The target was ATP synthase subunit delta from Bacillota bacterium.

Target sequence: MNSSMCEGFAKALFSLTKKEDLLNVNLALDEVKKQMDENKDFSLFLLSYEVSTLQKQKVLNNVFSLFNLPHFVSFLSVLASYHGFDTFEKVIDDFHSLSDLELGIKRGIVYTRFHLSKSDLEKIEAAFEMKEKKTIKLKNIIDFNVIGGLKVSLDGEVYDYTIANRLNKLRASLIQGGNSNED

Starting binder sequence: MSKVRIYYARVKIAQEFGPEKQKEKVKKVMDEMDEEDKKDFKEIFGEDNLNFLLEVREEVLRQ

Here is the predicted structure of the unmutated complex.
Amino acid sequence: MNSSMCEGFAKALFSLTKKEDLLNVNLALDEVKKQMDENKDFSLFLLSYEVSTLQKQKVLNNVFSLFNLPHFVSFLSVLASYHGFDTFEKVIDDFHSLSDLELGIKRGIVYTRFHLSKSDLEKIEAAFEMKEKKTIKLKNIIDFNVIGGLKVSLDGEVYDYTIANRLNKLRASLIQGGNSNED
Amino acid sequence: MSKVRIYYARVKIAQEFGPEKQKEKVKKVMDEMDEEDKKDFKEIFGEDNLNFLLEVREEVLRQ
């Protein structure tokens, strides 16, 4: 499916989903994708043009009605009828974006030279939650170019708390301040 | 959503797709369930369904 169709499917599911169910639908979508990735026969079954929509609907109902989510199996069934599982990841990403916006969640990356403990990561998330007044979810990625401190990329903004950046700012300040003393 | 609903969906997929490794996949799912998960599964899906899956796990362990 093209990008516009993927957005359409995501918006349709979002419009049918109560706010309190958004996180559960996120988990459910991720699990369907996980099963497609881990079970080649299941993936080929869903992607096949030779398997009727009715056969796909029976399997989807047998498996995913267990999630007890209103409209979820019907959504998957309609997606199957459009052969939309070939672009399922895009549909999932679009739904997650709509869900995050509704729930006030911002996602970002914290770059460090060394791995952050779960406790340290939670402290950084809490600090940004106070600043942004939104729920913050950060993933830690190791970046050997970060020397001392950390750098956070959040919603297109970069917060550079590295020692290198602080030393550069101090150097710039000393040049101005030293020039002022000399001037 | 209770995580046992996810576990049971994985069991259903294992039973429907890849029958030669079905029992090993079921065992893998059952190995991830702690005692609270087993209690939740029993409440949602019933003791007979839980006991069947536990027996599948034991069968694999005897091999």

All structures and binding outcomes below were predicted by computer, not measured.

## Design 1

A9V/E16L changed the binder's first helix, where A9 touched target F67 and E16 grazed target V59. The swaps tightened the predicted hold relative to the starting binder, and this design became the template. V9 reached target V63, F64, L66 and F67, while L16 brushed V59, N62 and V63. Both swaps brought more hydrocarbon to a largely nonpolar surface, which plausibly helped, though their effects were not separated.

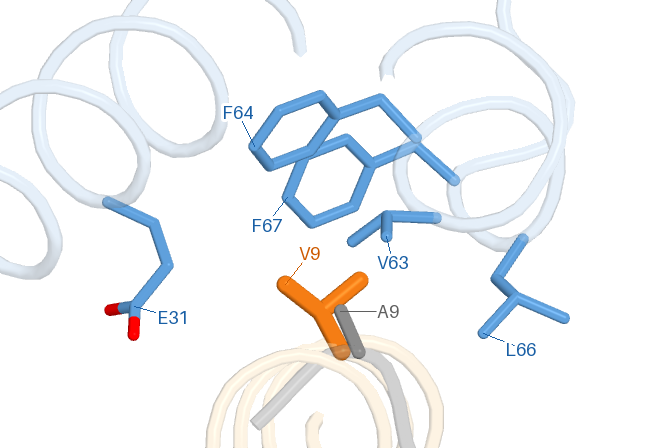
A9V beside target E31, V63, F64, L66 and F67, with the old side chain gray, the new one orange and target residues blue. Throughout, dashed lines are the polar contacts of just the one model drawn; only those that persist from model to model count as bonds in the text.

## Design 2

In M1L/I44V, the binder's N-terminal M1 had touched target N24, L27 and F67, with a backbone hydrogen bond to N24; I44, in its third helix, had no lasting target contact. Following these swaps, the modelled complex was much less stable than the template's. L1 kept those interactions and added target A28, V44 stayed off the target, and binder R5 stopped packing against target L66. These small changes did not explain the drop.

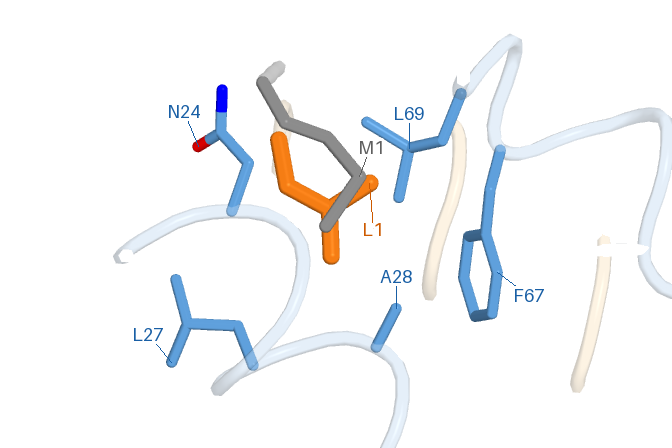
M1L with target N24, L27, A28, F67 and L69.

## Design 3

I6E/K12R replaced first-helix residues that lay against target E31 (I6) and target V63 and L66 (K12). Computed binding was far weaker than the template's. No reliable pose emerged. A glutamate beside target E31 may have been repelled, but the arginine could also have contributed.

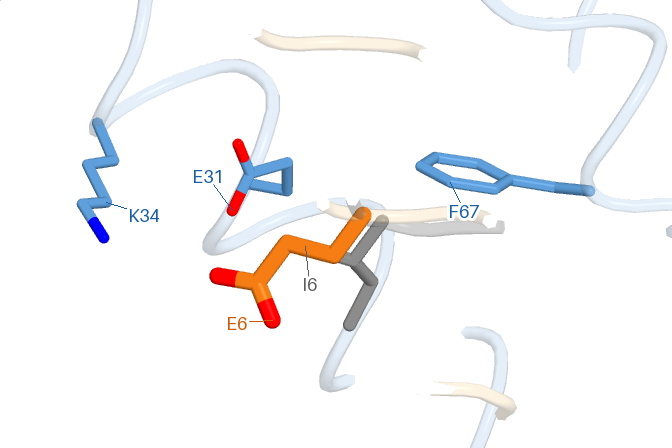
I6E with target E31, K34 and F67.

## Design 4

K12H/I13L/F17M altered three first-helix positions. K12 had touched target V63 and L66; I13, target Q35, N39, F42 and V63; and F17, target D41, F42, F45 and V59, with a backbone hydrogen bond to N39. Per the model, the swaps probably lowered affinity sharply. The binder could not be placed with confidence. Positions 13 and 17 remained nonpolar, so side-chain shape may have mattered, as may the histidine.

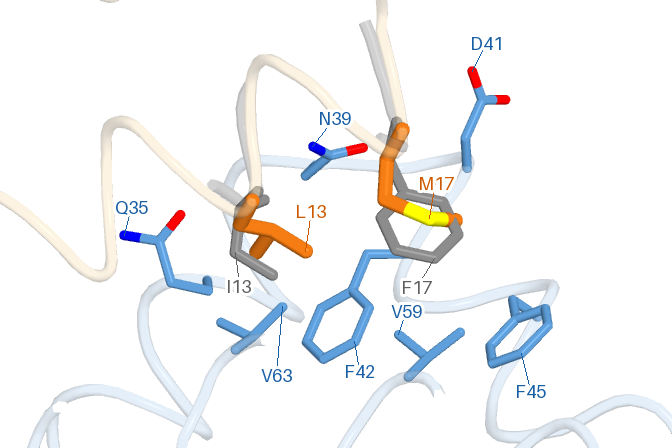
F17M and I13L with target Q35, N39, D41, F42, F45, V59 and V63.

## Design 5

R5I/Y8V/K12V replaced three binder residues surrounding target L66. R5 had also hydrogen-bonded to its backbone and touched target F67 and N68, and K12 had reached target V63. The variant was predicted to perform far worse than the template. Its position on the target was uncertain. The shorter, branched side chains may have lacked reach, and isoleucine could not supply arginine's hydrogen bond.

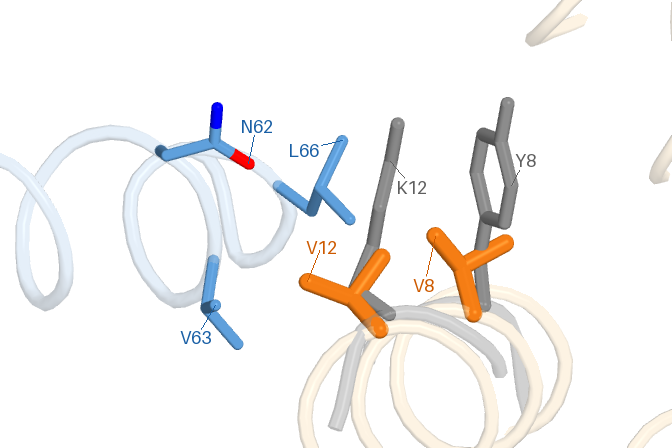
K12V and Y8V, laid onto the earlier design's pose, with target N62, V63 and L66.

## Design 6

I6N/I13V/F17L changed the binder residue facing target E31 (I6) and two that shared target F42 (I13 and F17). The swaps left the predicted hold much looser than the template's. No dependable complex was obtained. Each swap removed nonpolar surface, a possible common cause.

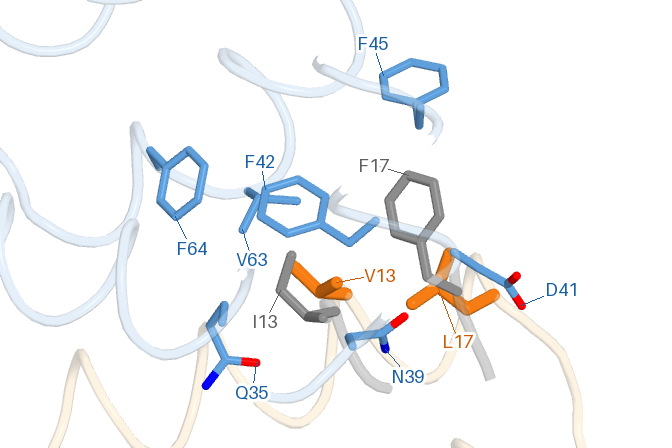
I13V and F17L, laid onto the earlier design's pose, with target Q35, N39, D41, F42, F45, V63 and F64.

## Design 7

In M1E/R5Y, binder M1 had rested on target N24, L27 and F67, and R5 on target L66, F67 and N68. After the swaps, the computed complex was far less stable than the template's. The model settled on no clear pose. A charge beside nonpolar target L27 and F67, or loss of arginine's hydrogen bond to the L66 backbone, could have been responsible.

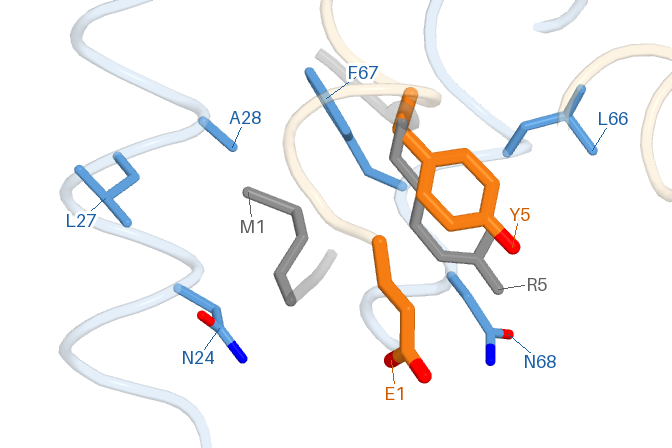
R5Y and M1E with target N24, L27, A28, L66, F67 and N68.

## Design 8

M1L/Q22M/D40E revisited binder M1, next to target N24, L27 and F67, and changed Q22 and D40, in the second and third helices, which made no persistent target contact. Computed binding was tighter, and this design became the template.

L1 kept the backbone hydrogen bond to target N24 and added A28; M22 and E40 remained off the target. Binder L16 now packed against target F42 and V59, and I13 exchanged target N39 for F64. Binder R5 and R10 lost packing against target L66 and E31, respectively, but kept their polar interactions. Better nonpolar packing may explain the gain. Since M1L also appeared in design 2, the accompanying swaps seemed to matter, perhaps through the binder's own fold.

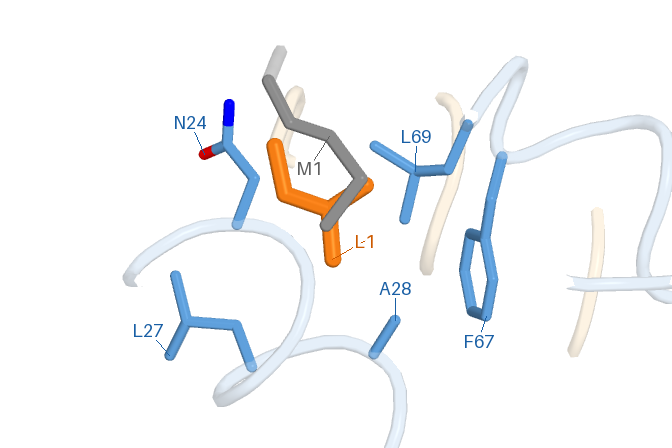
M1L with target N24, L27, A28, F67 and L69.

## Design 9

R5I/Y8M/I13F replaced binder R5, hydrogen-bonded to the backbone of target L66; Y8, resting on that leucine; and I13, seated among target Q35, F42, V63 and F64. The model indicated a probable steep fall in affinity from the template. I5 touched only target F67, M8 only grazed L66, and F13 traded F64 for N39. Binder V9 and K12 lost target V63, and L16 lost F42. The bulky ring may have displaced its neighbors, compounding the missing hydrogen bond.

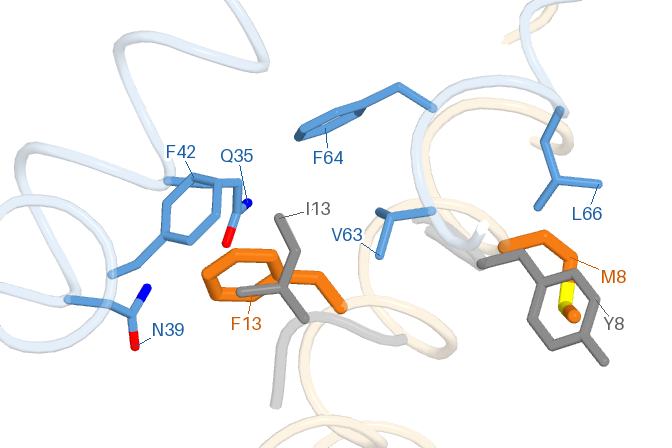
I13F and Y8M with target Q35, N39, F42, V63, F64 and L66.

## Design 10

In R5M/V9I/F17Y, binder R5 had engaged target L66, F67 and N68; V9, target V63, F64, L66 and F67; and F17, target D41 and F42. This variant performed far worse than the template in the prediction. No trustworthy pose was found. Isoleucine might have crowded the space valine filled, but the lost arginine and added hydroxyl were also candidates.

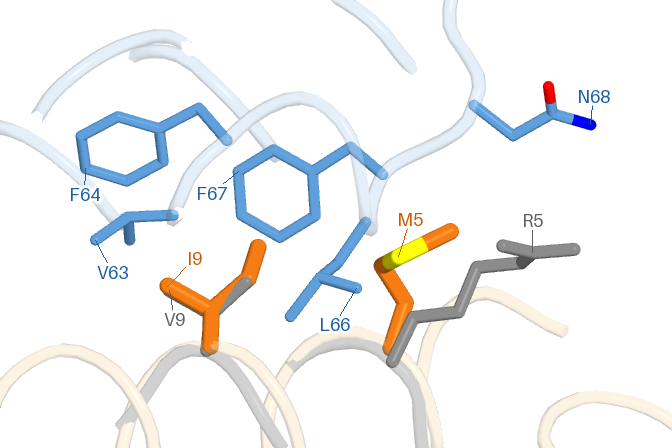
V9I and R5M, laid onto the earlier design's pose, with target V63, F64, L66, F67 and N68.

## Design 11

L16N/F17Y put polar groups where binder L16 had touched target F42 and V59, and F17 target D41 and F42. The modelled hold was much looser than the template's. N16 made no lasting contact, and Y17 hydrogen-bonded to target N39 instead of packing. One exposed hydrogen bond probably could not compensate for uncovering the nonpolar patch around target F42.

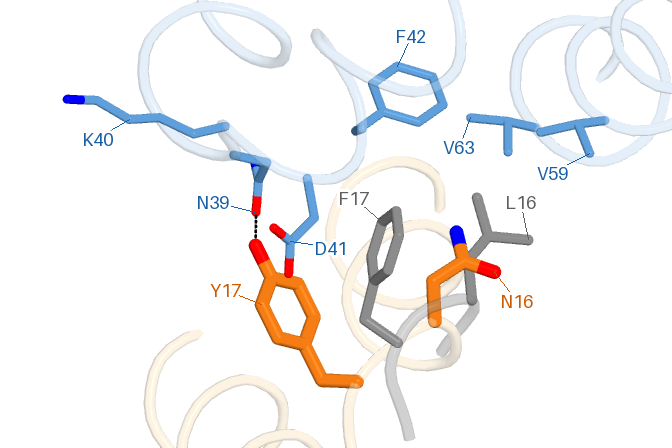
F17Y and L16N with target N39, K40, D41, F42, V59 and V63.

## Design 12

R5N/I13Q/F45D replaced binder R5, hydrogen-bonded to the target L66 backbone; I13, packed against target Q35, F42, V63 and F64; and the binder's third-helix F45, which touched target L66. Following the swaps, the predicted complex was much less stable than the template's. The binder adopted a different pose, with N5 hydrogen-bonded to target K11, Q13 to the backbone of target S15, and D45 off the target. These polar groups probably suited the original nonpolar site poorly.

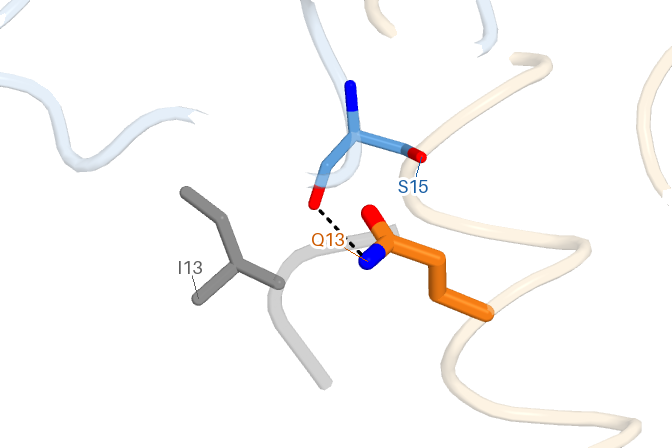
I13Q with target S15, the old binder laid onto the new pose.

## Design 13

L1M/I13K restored methionine where binder L1 had touched target N24, L27, A28 and F67, and replaced I13, next to target Q35, F42, V63 and F64. Calculated binding was far weaker than the template's. The pose was unresolved. Earlier templates had accommodated M1, so a lysine charge among nonpolar residues was the likelier cause.

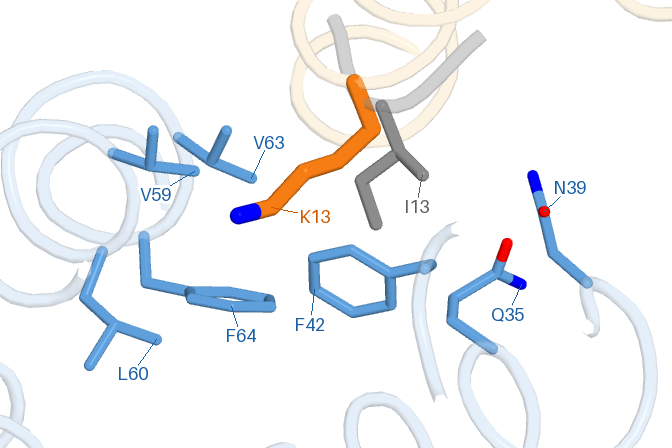
I13K, laid onto the earlier design's pose, with target Q35, N39, F42, V59, L60, V63 and F64.

## Design 14

R5W/I13V changed binder R5, beside target L66, F67 and N68, and shortened I13, which reached target Q35, F42, V63 and F64. According to the model, affinity probably fell far below the template's. No convincing placement resulted. Tryptophan may have been unable to reproduce arginine's hydrogen bond, and valine may have underfilled the site.

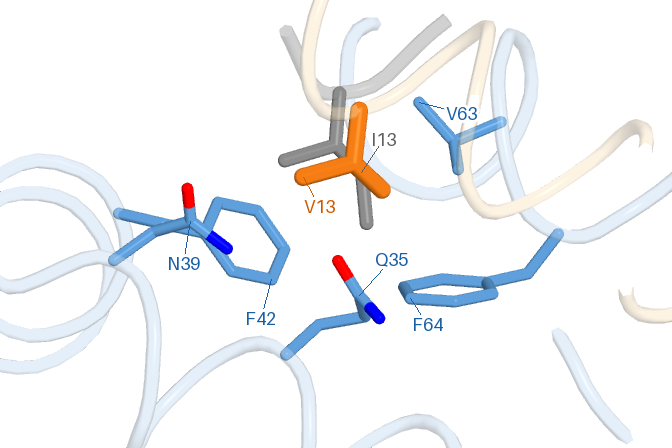
I13V with target Q35, N39, F42, V63 and F64.

## Design 15

I6L/F17L placed leucines where binder I6 had touched target E31, and F17 target D41 and F42. The variant was predicted to perform worse than the template. Both leucines kept those contacts, L6 adding target F67 and L17 adding N39. However, binder V9 lost target V63, and L16 lost F42 and V59. The new contacts apparently came at the expense of central nonpolar packing.

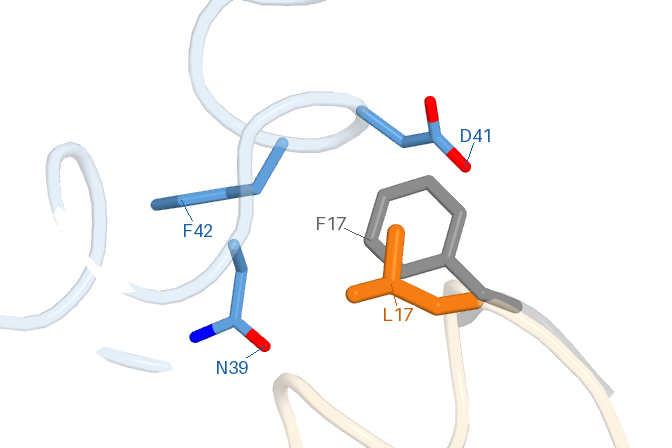
F17L with target N39, D41 and F42.

## Design 16

I6R/F17I again changed binder I6, against target E31, and F17, against target D41 and F42. The swaps left the computed hold far looser than the template's. R6 packed against target E31 without forming a salt bridge, and binder R10 lost its own salt bridge to that residue. I17 touched only target N39, and binder L16 lost target V59. These losses probably outweighed new contacts from binder I13 and K25 to target N39.

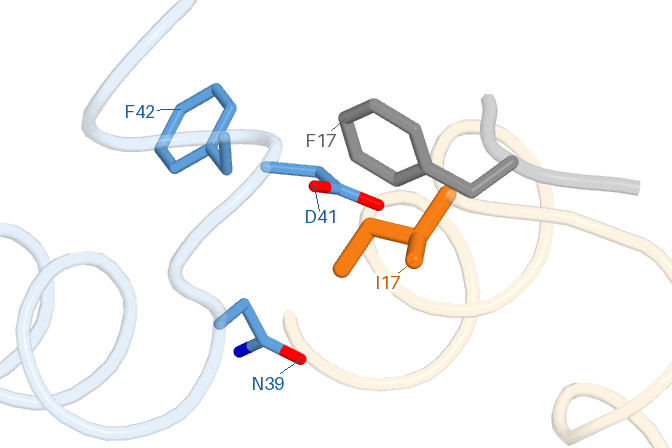
F17I with target N39, D41 and F42.

## The final design and the target's preferences

Design 8 was the best overall, carrying M1L/A9V/E16L/Q22M/D40E. It was predicted to bind far better than the starting binder, through a confidently modelled interface.

Final binder sequence: LSKVRIYYVRVKIAQLFGPEKMKEKVKKVMDEMDEEDKKEFKEIFGEDNLNFLLEVREEVLRQ

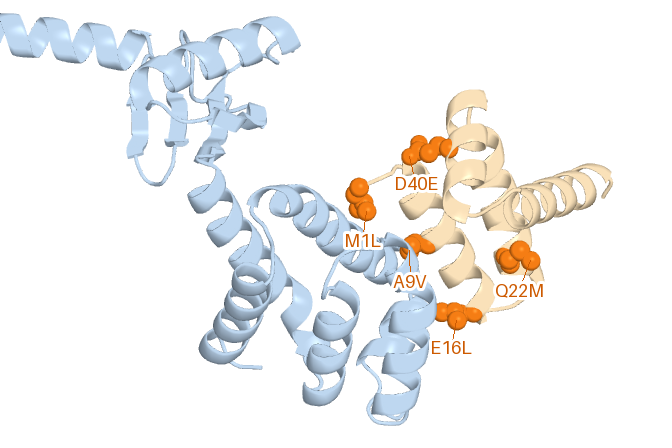
The final complex, with the target pale blue, the binder pale orange and side chains differing from the start as orange spheres.

The predictions favored a nonpolar stripe along the binder's first helix: a compact valine at 9 against target V63, F64, L66 and F67; isoleucine at 13 against F42, V63 and F64; leucine at 16 against F42 and V59; and phenylalanine at 17 against D41 and F42.

Around this stripe, they favored keeping binder R5 for its hydrogen bond to the target L66 backbone, with binder Y8, K12 and F45 covering that leucine. Binder I6 packed against target E31, and R10, never swapped, formed a salt bridge with it despite the like charge of target K34 nearby. A nonpolar residue at binder position 1 suited target L27 and F67.

The predictions disfavored polar or charged residues at binder positions 6, 13 and 16, changes of size or shape at 13, and every tested replacement of R5, K12 or F17. All swaps were made in combination, so these preferences remained inferences for any single position.